The target is bacterial NrdH-redoxin: MTDKVVVYTSPSCSWCRKLKSYLKAANVSFKEVDVSKDPSKAEELYRKSGQMGVPVTLVGSNVIVGFDKQKIDSLLGIH

The starting design is an antibody Fv: VH: EVQLVESGGGLVQPGGSLRLSCAASGLTVSSYFMRWVRQAPGKGLEWVSLIRPSGKTHYADSVKGRFIISRHNSKNILYLQMNSLRAEDTAVYFCARVKFSNFGDVWGQGTAVTVSA VL: DIQLTQSPSFLSASVGDRVTITCRASQGIDRSLAWYQQKPGRAPKLLIYAANMPVSGVPSRFSGSGSGTVFTLTISSLQPEDFATYYCQQFKRLPFTFGQGTKLEIK

The site includes a serine-rich stretch from S10 to W15, where a loop runs into a helix, and a second helix presenting P39, A42, E43 and Y46. Loops contribute V35 to D38 and G50 to P55, with V65 to D68 completing the surface.

Binder residues carry HC or LC for heavy or light chain, and unprefixed residues belong to the target. Numbering runs sequentially along each chain. Every round mutates the best design so far, called the parent. All structures, and all verdicts on binding, come from computation rather than measurement.

## Round 1: Moving aromatics around

HC S31->F + HC F33->Y + HC F100->G comes out far behind in the prediction. In the parent, HC S31 grazes P39 and A42, while HC F33, also in CDR-H1, rests against A42, E43, Y46 and M52. HC F100 in CDR-H3 covers G53 and makes a backbone-to-backbone hydrogen bond with V54.

The variant cannot be placed reliably on the target. Glycine may loosen CDR-H3, or the added bulk may crowd CDR-H1, but the effects cannot be separated.

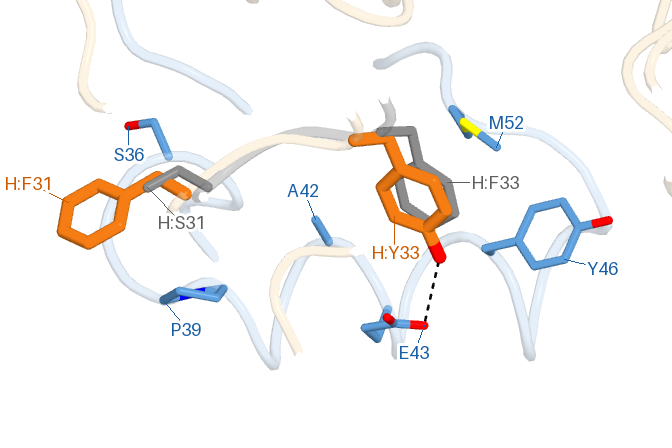
HC F33->Y + HC S31->F near target P39, A42, E43, Y46 and M52, with old side chains gray, new ones orange and target residues blue. Each close-up shows one of several predicted models, with close polar atoms joined by dashes; the text goes by what most predictions agree on, which may be fewer bonds.

## Round 2: An amide in CDR-L1

LC R31->N leaves predicted affinity about level. The arginine forms a salt bridge with D68, whereas asparagine touches V65 and hydrogen-bonds to its backbone. One polar contact seems to compensate for the other, and the parent stays.

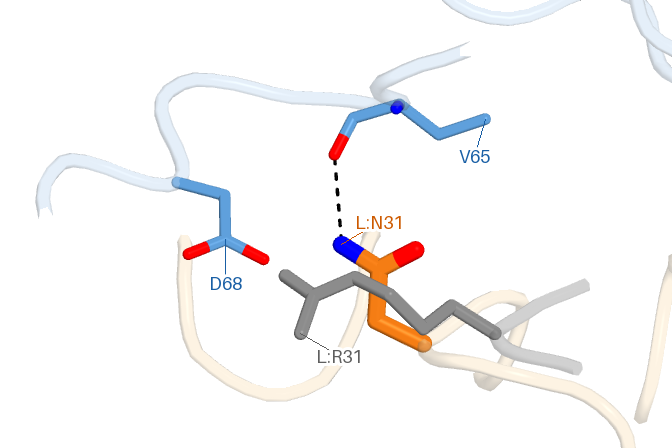
LC R31->N beside target V65 and D68.

## Round 3: A longer side chain in CDR-H3

HC V98->L ties with the parent in silico. Both side chains lie against M52, a flexible hydrophobic partner that can apparently accommodate either. The extra carbon finds nothing new, so valine remains.

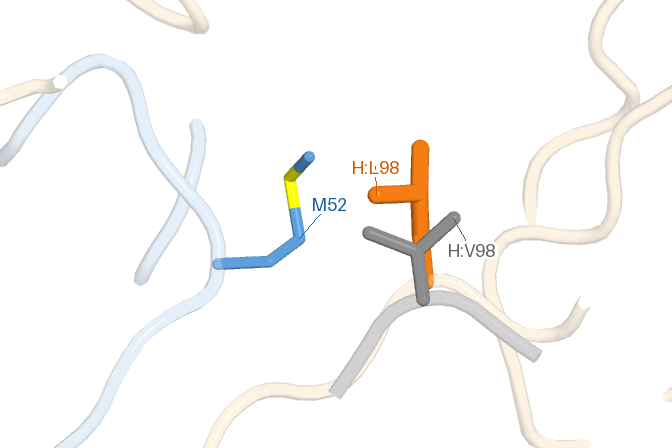
HC V98->L next to target M52.

## Round 4: Hydrophobic swaps on both chains

With HC F33->V + LC M53->F + LC F96->V, the modelled interface deteriorates sharply. The parent's HC F33 and LC F96 both meet Y46 and M52, while LC M53 in CDR-L2 lies against W15 and G66.

No trustworthy complex emerges, and the mutations are dropped. Shrinking both rings may leave M52 poorly covered, though the rigid new ring in CDR-L2 could also contribute.

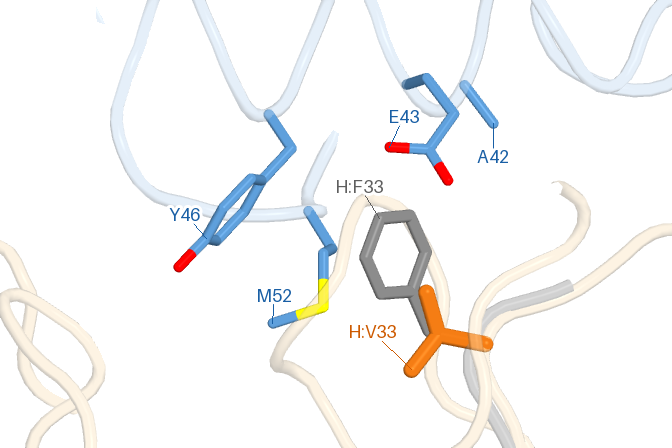
HC F33->V, overlaid on the parent's pose, with target A42, E43, Y46 and M52.

## Round 5: CDR-H1 and the light framework

HC F33->N + LC Y49->L is predicted to weaken binding greatly, and the parent stands. Asparagine puts a small polar group where a ring met largely hydrophobic surface. Leucine lacks the hydroxyl with which the framework residue LC Y49 can bond to the V54 backbone. Either loss could matter, but the variant's placement is too uncertain to say.

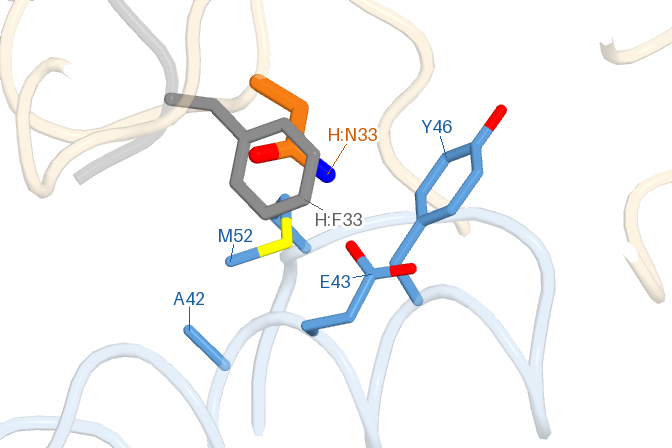
HC F33->N among target A42, E43, Y46 and M52.

## Round 6: Polar residues for rings

Predicted affinity falls steeply with HC F33->Q + HC F100->S, which is discarded. The pair removes the ring facing Y46 and M52 and the ring over G53, and no dependable binding mode results. Serine could in principle keep the backbone bond to V54, so lost hydrophobic packing is a plausible cause.

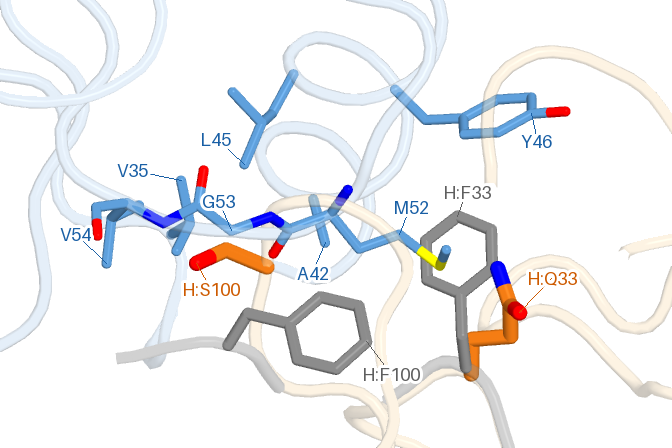
HC F33->Q + HC F100->S, overlaid on the parent's pose, near target A42, Y46, M52, G53 and V54.

## Round 7: Changes in CDR-H1 and CDR-H3

HC V29->F + HC S101->D + HC F103->N outperforms the parent in silico. HC S101 only brushed V54, but aspartate hydrogen-bonds to S10 and sits against C13. HC F103 leaned on S12, whereas asparagine bonds to both its side chain and its backbone. HC 29 has no stable target contact in either form, and HC P53 picks up A42.

Polar partners appear to suit the serine-rich loop, although no single mutation can take the credit. All three enter the new parent.

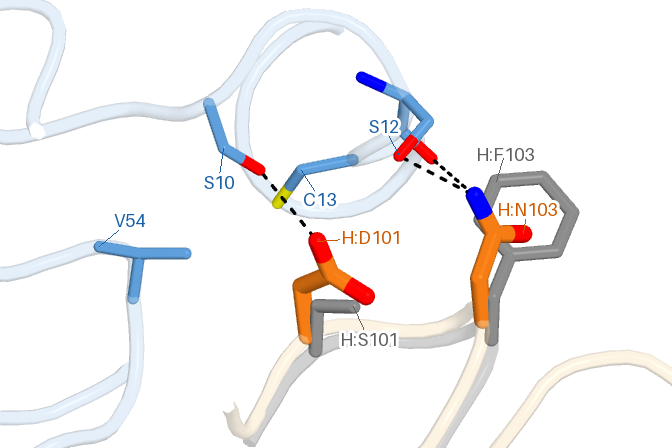
HC S101->D + HC F103->N with target S10, S12, C13 and V54.

## Round 8: CDR-H2 and CDR-L3 together

HC P53->M + LC F91->M + LC K92->Q underperforms in silico and is set aside. HC M53 keeps proline's contacts with P39, A42 and E43, and LC M91 still meets M52. LC Q92 skims Y46 and S49 as well as the G50 that lysine grazed.

Nearby, packing shifts around HC F33 and HC F100, and HC S54 loses its hydrogen bonds to E43. Proline may hold CDR-H2 in shape for those bonds, though it is not tested alone.

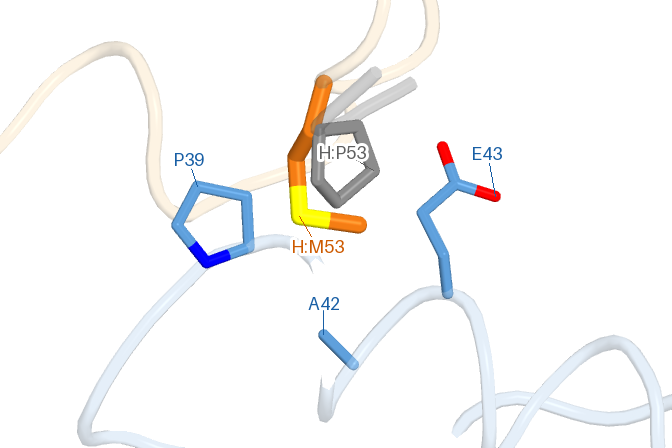
HC P53->M against target P39, A42 and E43.

## Round 9: A hydroxyl in CDR-L3

LC F91->Y makes little difference to predicted binding. The ring trades M52 for the more polar Q51, while HC F100 gains contact with M52, perhaps making up for it. Further CDR-H3 contacts with V54 and S12 bring no clear benefit, and phenylalanine stays.

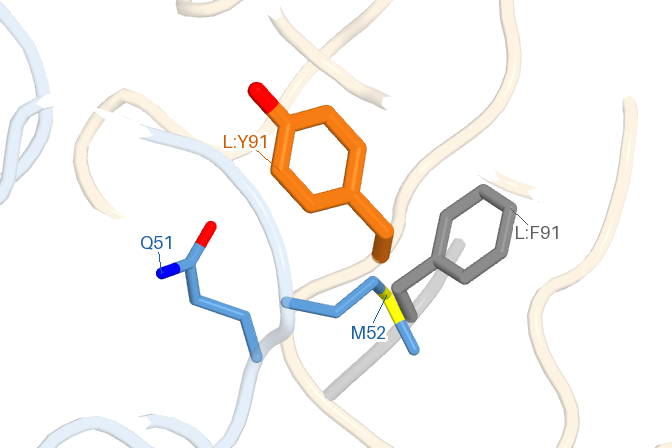
LC F91->Y beside target Q51 and M52.

## Round 10: Serine at LC 94

Predicted affinity holds steady with LC L94->S. This CDR-L3 leucine only just reaches Y46, and serine makes no lasting contact, so there was probably little to lose. HC F100 again picks up M52. The parent is unchanged.

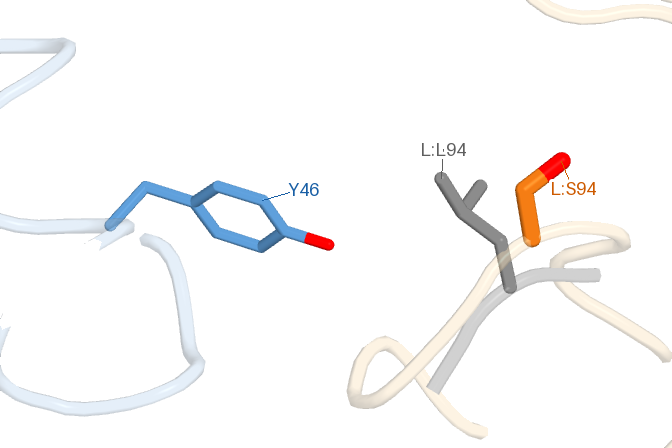
LC L94->S near target Y46.

## Round 11: Aliphatic residues in both CDR1 loops

HC F33->L + LC S32->V finishes about even in the prediction and is not kept. Leucine retains Y46 and M52 but gives up A42, and LC F96 loses M52. Valine settles against Q51, where serine only brushed G50 and Q51.

A ring at HC 33 is therefore dispensable, at least in this combination. The earlier setbacks involving that position may owe something to their accompanying mutations.

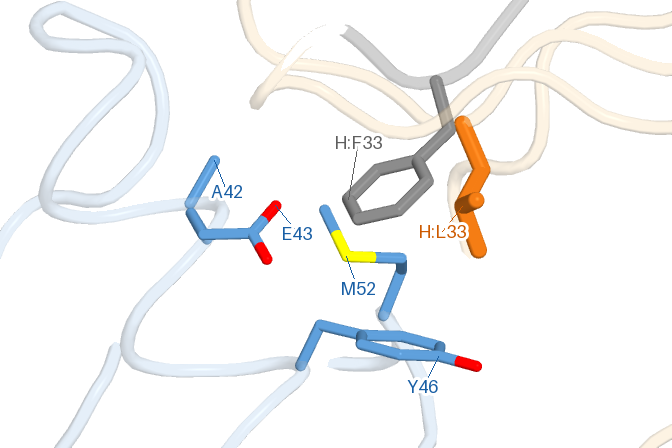
HC F33->L with target A42, E43, Y46 and M52.

## Round 12: Rings for polar residues

HC S54->Y + LC R31->F comes out behind in the prediction, so the parent carries on. Tyrosine spreads over P39, S40 and E43 but forfeits serine's hydrogen bonds to E43. LC R31, which bonds to the V65 backbone in this parent, gives way to a ring with no consistent contact.

New contacts elsewhere, with W15, G50 and Y46, seem insufficient to compensate. As in round 8, a poorer result accompanies the loss of the bonds from HC S54 to E43.

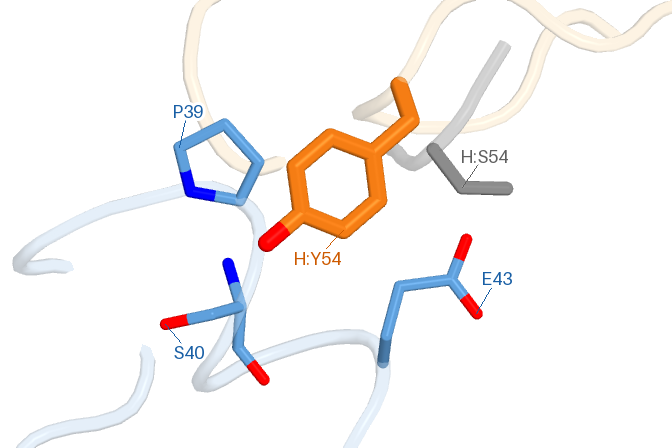
HC S54->Y alongside target P39, S40 and E43.

## Round 13: One proline in, one out

The modelled interface improves with HC K99->P + LC P54->L, and both carry forward. HC 99 shifts from glancing contact with S10 and S12 to equally faint contact with M52 and G53. In CDR-L2, LC 54 keeps its backbone hydrogen bond to W15 but stops packing against it.

These local contacts hardly explain the gain. Proline may reshape CDR-H3, since HC F100 now reaches S10 and V35. HC S31 also gains a bond to the S36 backbone.

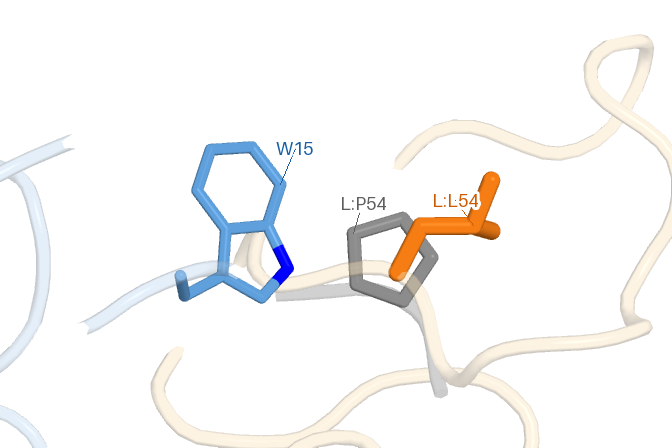
LC P54->L next to target W15.

## Round 14: Phenylalanine at LC 94

LC L94->F performs much like the parent in silico and is not adopted. The ring rests on Y46, which leucine only grazed, but hydrogen bonds from HC S31 to the S36 backbone and from HC N102 to the W15 backbone disappear. Together with round 10, this suggests a tolerant position.

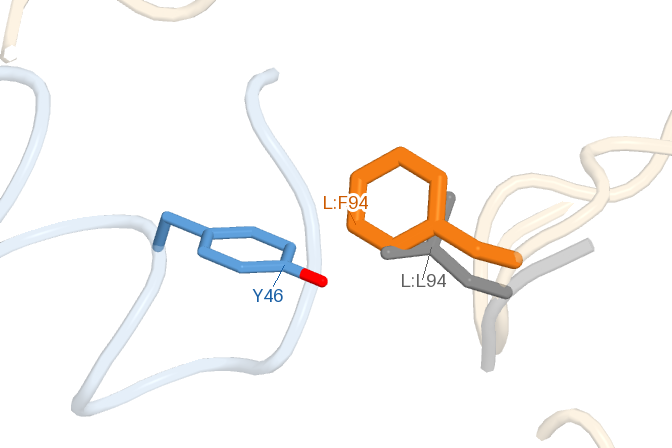
LC L94->F beside target Y46.

## Round 15: A charge at HC 102

Predicted affinity rises with HC N102->D, making this the new parent. Both CDR-H3 residues lie against S14 and W15 and hydrogen-bond to the side chain and backbone of S14. Asparagine's bond to the W15 backbone is absent in this comparison, so added contacts are not the explanation.

Charge may be. S14 and W15 begin a helix, where exposed backbone NH groups generally welcome a carboxylate.

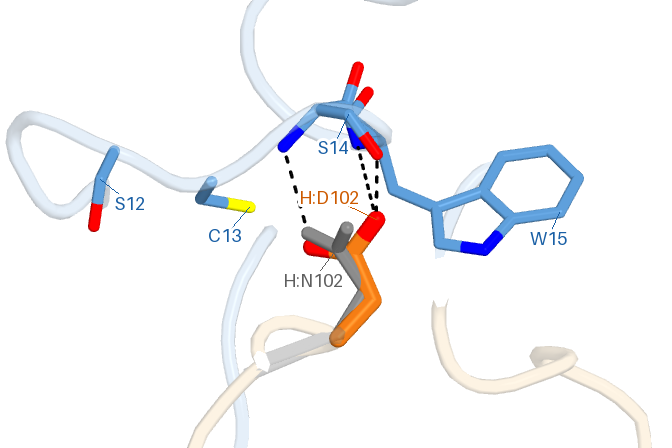
HC N102->D with target S12, C13, S14 and W15.

## Round 16: A charge at HC 103

HC N103->D is predicted to strengthen binding and is kept. Aspartate stays against S12 but loses asparagine's hydrogen bonds to it. Meanwhile HC D101 gains a bond to S12, and LC S32 gains one to Q51. The benefit may come from this rearranged network or from electrostatics, as the mutated residue's own contacts do not account for it.

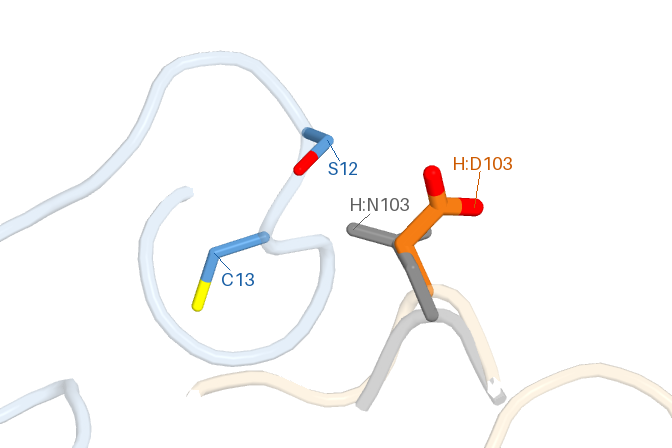
HC N103->D near target S12 and C13.

## What this target wants

The best design overall comes out far ahead of the start in the prediction, with a confidently modelled interface. It carries HC V29->F + HC K99->P + HC S101->D + HC N102->D + HC F103->D + LC P54->L.

Its sequence is: VH: EVQLVESGGGLVQPGGSLRLSCAASGLTFSSYFMRWVRQAPGKGLEWVSLIRPSGKTHYADSVKGRFIISRHNSKNILYLQMNSLRAEDTAVYFCARVPFDDDGDVWGQGTAVTVSA VL: DIQLTQSPSFLSASVGDRVTITCRASQGIDRSLAWYQQKPGRAPKLLIYAANMLVSGVPSRFSGSGSGTVFTLTISSLQPEDFATYYCQQFKRLPFTFGQGTKLEIK

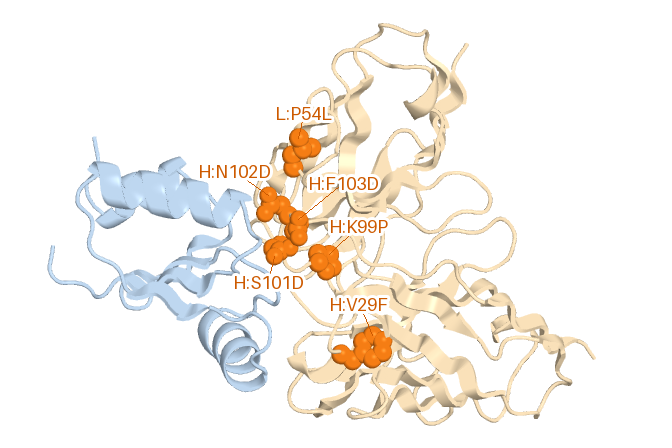
The final complex, with the target pale blue, the binder pale orange and side chains that differ from the start as orange spheres.

Above all, the predictions favor short acidic side chains at HC 101 to 103, facing the target's S10 to W15. Aspartate beats asparagine in single mutations at HC 102 and HC 103. Support for HC D101, HC F29, HC P99 and LC L54 comes only from combinations.

Around M52, the models favor hydrophobic cover from HC F33, HC L50, HC V98, LC F91 and LC F96, with some room for conservative swaps. At E43 they keep the HC R52 salt bridge, HC P53 packing and a small hydrogen-bonding HC S54. HC F100 and LC Y49 hold the V54 backbone, while LC M53 covers W15 and G66. LC 31 works as arginine or asparagine, and LC 94 accepts both small and large side chains.

The predictions argue against combinations that replace several interface rings with small or polar residues, put glycine at HC 100, or sacrifice the hydrogen bonds to E43 for extra bulk.